An aspartate sat in an acidic loop of the target, the FimD/PapC C-terminal domain-containing protein of Acinetobacter baumannii, and drew salt bridges from both chains of the starting antibody Fv. Every structure here was modelled, and every effect on binding was a prediction from those models rather than a measurement.

Target: MPTKNAVVKVKFDVVNGQNILASLKTADQQPLTLGAVIYNADKKNIGLVGLDGSAYITGAKPQETLVAKWGDDASEQCHFTLPALQPVNNGYAEAELNCVQ

Starting Fv: VH: QVQLKQSGAELVRPGASVKLSCKASGYTFTGYTINWLKKRPGQGLEWIARINLYNGKTYYNENFKDKATLTAEKSSSNVYMQLSSLTSEDSAVYFCARLPLFYLPSDLFAMDVWGTGTTVTVSS VL: DIVMTQSQKFMSTSGGDRVSITCKTSQNVGKYVAWFQQKPGQSPKLLIYSASNRYTGVSDRFTGSGSGTEFIFTISYAQSEDLADYFCHQDLSRPLTFGAGTKLELK

Computed backbone of the complex, before any changes:
């Protein structure tokens, strides 16, 4: 006979966000500074800006506002808000975003 | 309960050095910079320097880079400012104030908490 | 350096009137301006941040406005407890700079 009680246990793995390959630009359409660090709302490092404003961001939540930071002055930080995340394709989403001050 | 407590008044001679302290309590110390400011009567506040309490990096106003030195002691949540080669122009009230490390549009970004000030008097 | 200019060194009130203080900046600072109150023997107290946001616990009689290079701080109904120095501050970039202050006095 089937062991029905064995299938009742539900294990939930919380999806902690998605991985995003972002292209980040300033208001004047320049690529964001090489080496800027990306932080989530909990102030954890979740990415780094590489060449041409590119950044691989891990564990981001949909519509989350993130900070890119290359110094401690307000003029050395900017923020951007993620769009609604698309379905995961090959483990990441892609976005082009303006980082505003 | 969030506080910055500053050390007491200092009476010192010209040419001496003094070390002022600023002790933080009631918040996560490493989430902020500590900034030091000078106030003389009839003059506006002058920003002296800041220290990033997460990574220890310091920045100085060019006008104070040969006058002030900032250090921090994370284990006791203390920041120190040493003023060297004191002259009468250094007689002032010195404040410490915190500023958040992160600008988020939904959060406060301002010097919201100040120490009570330390009066330094340089007299011959 | 970004120069913060408060053209009024002193302002007078009879009580109950509206007082406005202007701060002009030598460079565009966006909304990165705060307003502070300081009474004799006390540390500065934050009133307004980001040009127009009232700090927690600050009376709604205090308002701020402006962006870019011109900022205005207003007390809508001045009271005796408001007699103090008021100064603007930019927190956009180092060196951080302050206005010289405006002293609100009783007529």

Antibody residues carry VH or VL, while unmarked residues belong to the target; numbering is sequential along each chain. That aspartate, Asp73, paired with VH Arg50 and VL Arg94, while CDR-H3 lay across the neighbouring strands.

## Round 1: VH 105

VH Pro105Ala, in CDR-H3, was predicted to be harmful. The proline had rested on Thr65 and His79; alanine met Val8 instead, in a different binding pose. The rigid ring may have helped hold the loop against the strands.

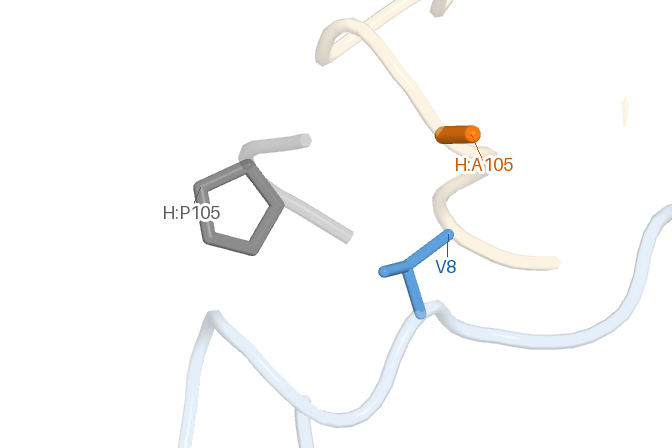
VH Pro105Ala near Val8, with the old binder laid onto the new pose (old side chain gray, new orange, target residues blue). In every panel, a dashed line is a polar contact in that particular model; only those that persist from model to model count as bonds in the text.

## Round 2: VH 101 and 108

With VH Leu101Thr and VH Leu108Asp, predicted binding was stronger, and both swaps entered the current lead. Threonine kept leucine's backbone hydrogen bonds to Lys69 and Gln77, and neither residue at VH 108 made steady contact. The contacts did not explain the gain.

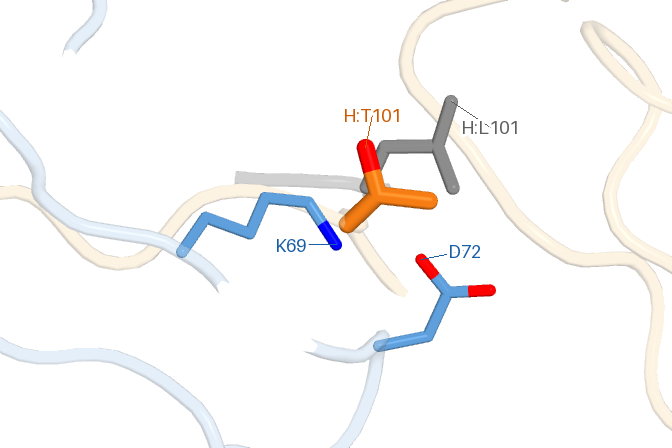
VH Leu101Thr beside Lys69 and Asp72.

## Round 3: VH 102 and 110

VH Phe102Pro with VH Ala110Val was expected to be a far weaker binder. The phenylalanine had lain against Tyr39, Lys43, Val67 and Lys69, while the alanine had no steady contact. The variant could not be placed reliably, and neither swap could be singled out.

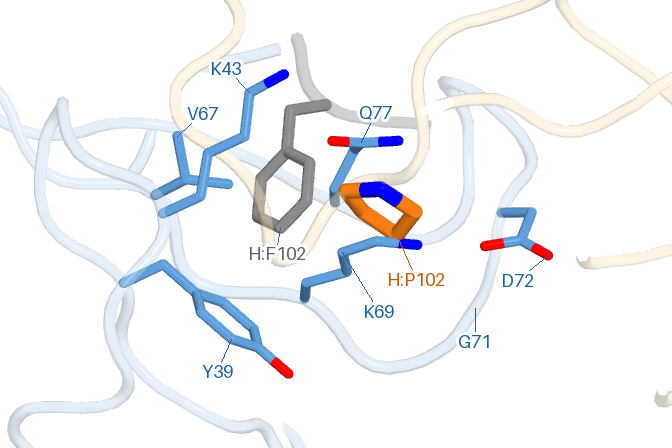
VH Phe102Pro laid onto the earlier pose, near Tyr39, Lys43, Val67 and Lys69.

## Round 4: VH 52

VH Asn52Phe, in CDR-H2, was predicted to be very harmful. Asparagine had hydrogen-bonded to Asp72, and without it no convincing complex emerged. A bulky ring unable to donate that bond probably suited the acidic loop poorly.

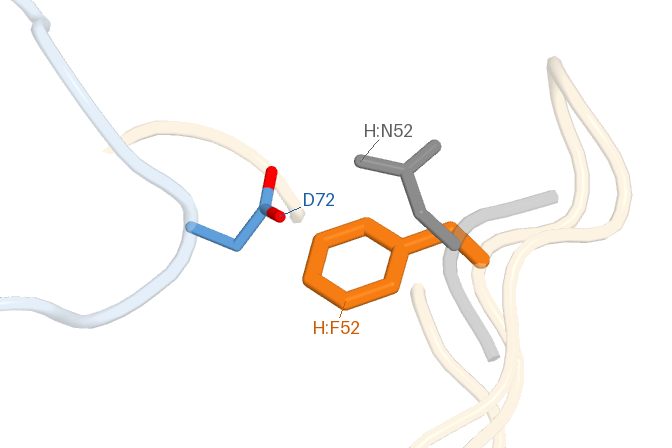
VH Asn52Phe beside Asp72.

## Round 5: VH 104

VH Leu104Ile left predicted binding about unchanged and was not kept. Both of these similarly sized hydrophobic side chains touched Val67, though VH Asn52 lost its packing against Asp72.

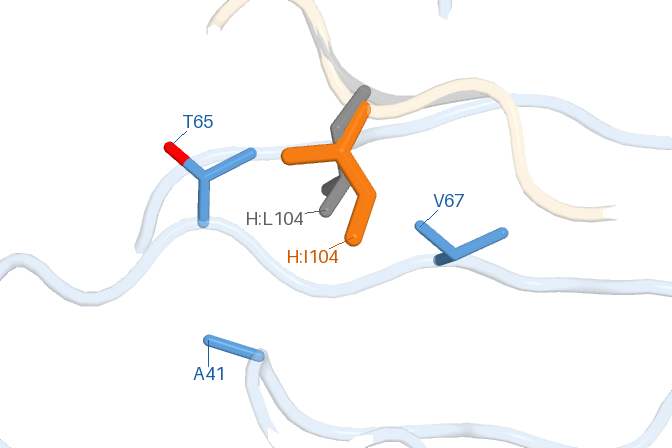
VH Leu104Ile with Ala41, Thr65 and Val67.

## Round 6: VH 104 and 105

Predicted binding was weaker with VH Leu104Ser and VH Pro105Asp. Their contacts with Val67, Thr65 and His79 gave way to a faint brush with Leu48 as the pose shifted, and VH Phe109 left Ala74. Small polar side chains seemed a poor cover for these strands.

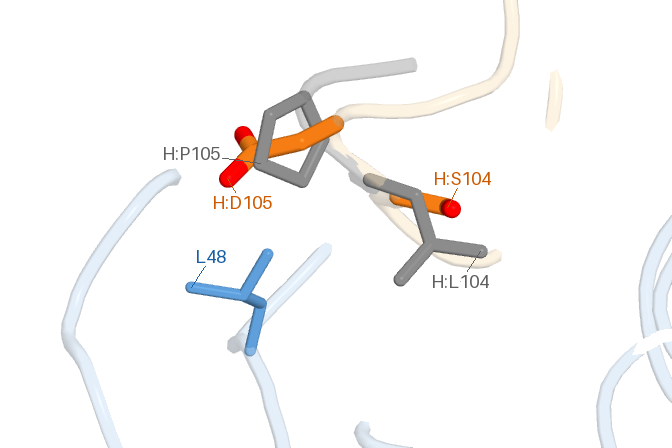
VH Leu104Ser and VH Pro105Asp near Leu48, with the old binder laid onto the new pose.

## Round 7: VH 102 and 103

Together, VH Phe102Gly and VH Tyr103Glu were predicted to be harmful. The two rings had covered a patch including Tyr39, Val67 and His79. In the new pose, glycine grazed Leu48 to Gly50 and glutamate lay against Ser54 to Tyr56. Removing both aromatics probably left too little to anchor the loop.

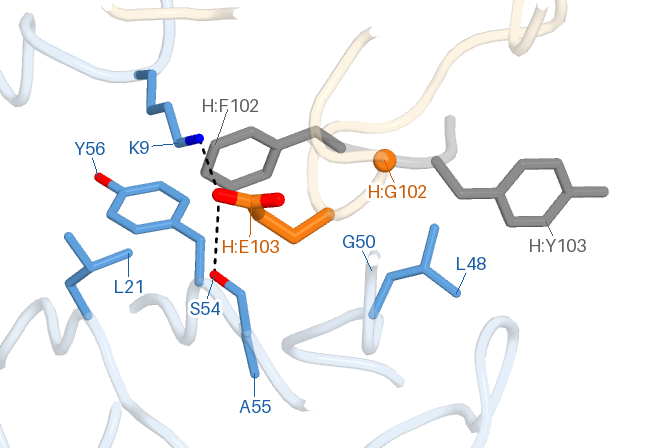
VH Phe102Gly and VH Tyr103Glu near Leu48, Gly50, Ser54 and Tyr56, with the old binder laid onto the new pose.

## Round 8: VH 104

VH Leu104Phe was predicted to be helpful and joined the current lead. Leucine had reached only Val67; phenylalanine also met Tyr39, Asn40, Ala41 and Leu66. Its broad ring apparently filled the patch better. Elsewhere, VH Tyr103 gained packing on Ala74, VH Phe109 lost it, and VH Asn52 stopped packing on Asp72.

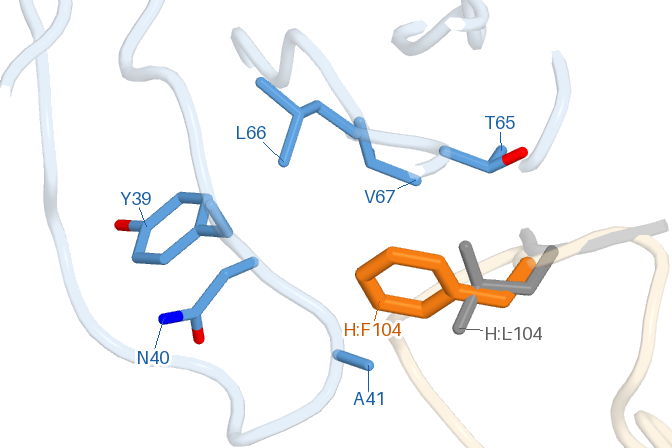
VH Leu104Phe among Tyr39, Asn40, Ala41, Leu66 and Val67.

## Round 9: VL 96

VL Leu96Arg, in CDR-L3, was predicted to be harmless but no help, so the current lead stood. Leucine had made no steady contact, whereas arginine formed a salt bridge with Asp73. That aspartate already had two positive partners, so a third may have added little.

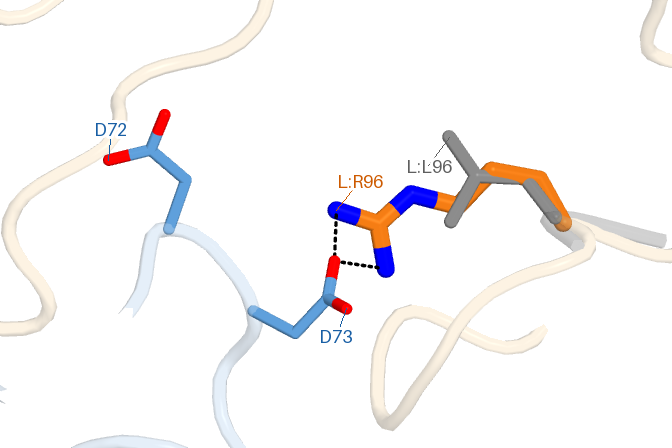
VL Leu96Arg near Asp72 and Asp73.

## Round 10: VH 104 and VL 91

VH Phe104Ile with VL Asp91His was expected to be a weaker binder. Isoleucine retained only Val67, and VH Pro105 lost Thr65; histidine, like aspartate, merely grazed Ala74. Rounds 5 and 8 suggested the missing ring was responsible, though histidine could have contributed.

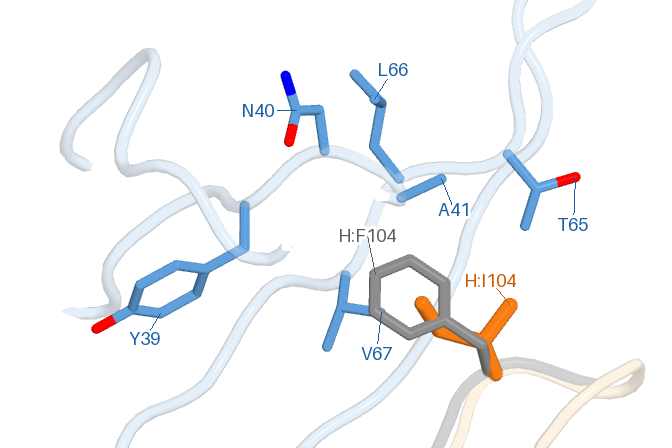
VH Phe104Ile with Tyr39, Asn40, Ala41, Leu66 and Val67.

## Round 11: VH 101 and VL 93

VH Thr101Asn and VL Ser93Gln made no real difference to predicted binding and were dropped. Asparagine preserved the bonds to Lys69 and Gln77, as backbone bonds allow, but lost threonine's packing on Asp72. VH Asn52 and VH Tyr59 packed there instead, and glutamine lay closer against Asp73 than serine had.

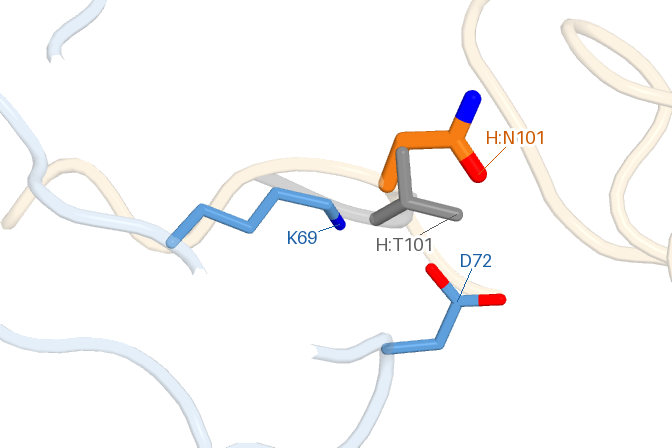
VH Thr101Asn beside Lys69 and Asp72.

## Round 12: VH 102 and 104

Combining VH Phe102Pro and VH Phe104Asp made predicted binding far weaker. Proline traded packing on Tyr39, Lys43 and Lys69 for a backbone bond to Lys69, while aspartate only skimmed Val67 and Gln77. The pose shifted and VH Thr101 lost both backbone bonds. A charge was plausibly unwelcome on the patch that VH Phe104 had covered.

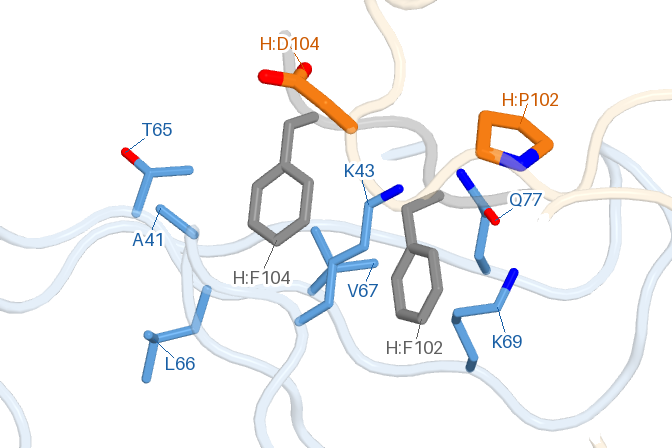
VH Phe102Pro and VH Phe104Asp near Lys43, Val67, Lys69 and Gln77.

## Round 13: VL 32 and 91

VL Tyr32Val, in CDR-L1, with VL Asp91Arg was predicted to be neutral, leaving the current lead in place. Valine kept Ala74 but lost Gln101. Arginine added a salt bridge to Asp73 and hydrogen bonds to the backbone of Asp72 and Ala74. However, VL Arg94 lost its backbone bond and packing at Asp73, and VH Thr101 its bond to Lys69, so gains and losses may have cancelled.

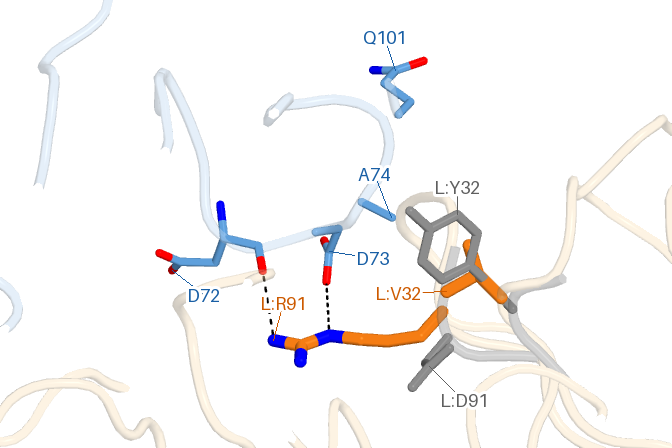
VL Tyr32Val and VL Asp91Arg with Asp72, Asp73, Ala74 and Gln101.

## Round 14: VH 105 and VL 92

The pair VH Pro105Ser and VL Leu92Pro was predicted to be severely harmful. No dependable pose remained. VH Pro105 had rested on Thr65 and His79, and VL Leu92 had held Ala74 and Ser75 through packing and backbone hydrogen bonds. Proline lacks a backbone NH and could have disrupted that pairing, but either swap might have mattered.

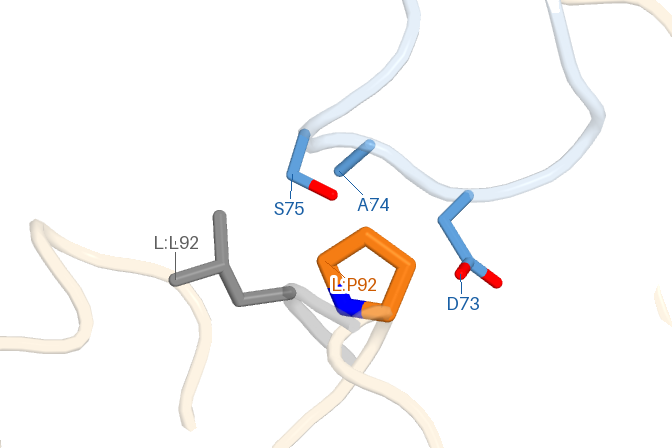
VL Leu92Pro laid onto the earlier pose, beside Asp73, Ala74 and Ser75.

## Round 15: VL 91

Predicted binding was weaker with VL Asp91Met. Both side chains scarcely reached Ala74, yet the pose shifted and VH Thr101 lost its packing on Asp72. Direct contacts offered little explanation.

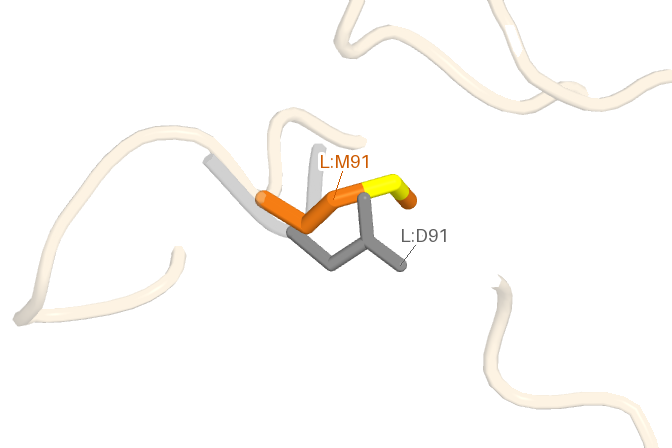
VL Asp91Met, with no target residue close enough to draw.

## Round 16: VH 50 and 102

VH Arg50Lys with VH Phe102Pro was expected to be a stronger binder and became the current lead. Lysine kept the Asp73 salt bridge and added packing and a hydrogen bond to Asp72's backbone, while VH Tyr59 gained hydrogen bonds to Asp72. Proline left Tyr39 and Lys43, packed on Asp72 and Ala74, and bonded through its backbone to Lys69; VH Thr101 lost its contacts.

A closer grip on Asp72 may explain the gain, though neither swap was tested alone. Since this proline also featured in rounds 3 and 12, its effect apparently depended on the surrounding residues.

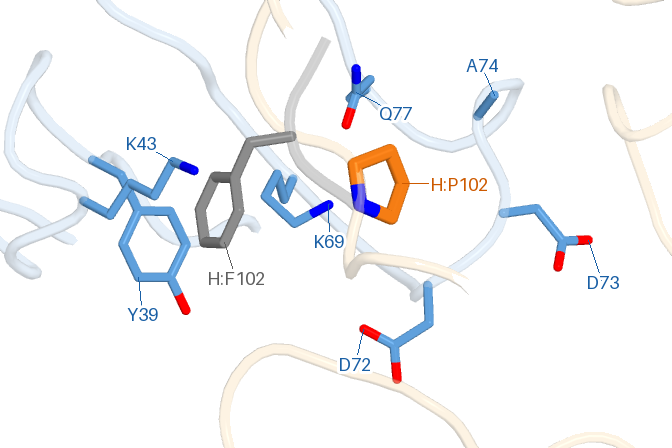
VH Phe102Pro with Tyr39, Lys43, Lys69, Asp72 and Ala74.

## What the predictions favored

The best design carried VH Arg50Lys, Leu101Thr, Phe102Pro, Leu104Phe and Leu108Asp. Its interface was modelled with confidence, and its predicted binding was far stronger than at the start.

Final Fv: VH: QVQLKQSGAELVRPGASVKLSCKASGYTFTGYTINWLKKRPGQGLEWIAKINLYNGKTYYNENFKDKATLTAEKSSSNVYMQLSSLTSEDSAVYFCARLPTPYFPSDDFAMDVWGTGTTVTVSS VL: DIVMTQSQKFMSTSGGDRVSITCKTSQNVGKYVAWFQQKPGQSPKLLIYSASNRYTGVSDRFTGSGSGTEFIFTISYAQSEDLADYFCHQDLSRPLTFGAGTKLELK

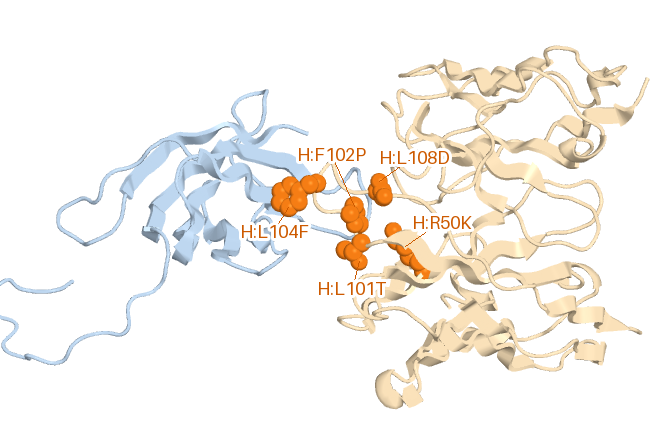
The final complex, with the target pale blue, the binder pale orange and side chains changed from the start as orange spheres.

At the acidic loop, the predictions favored positive charges at VH 50 and VL 94 for Asp73, and hydrogen-bond donors at VH 52 and VH 59 for Asp72. VL Leu92 supplied backbone pairing with Ala74 and Ser75.

On the strands, they favored rings. VH Phe104 covered Ala41, Leu66 and Val67, and VH Pro105 rested on His79. VH Tyr103 ended up on the Tyr39 patch vacated by VH Phe102, while VH Asp107 paired with Lys43.

Further arginines aimed at Asp73 brought no predicted gain. The changes to avoid were a bulky hydrophobe at VH 52, methionine at VL 91 and loss of VH Pro105. On evidence from paired swaps only, the predictions also disfavored small polar residues at VH 104, stripping both aromatics from VH 102 and 103, and proline at VL 92.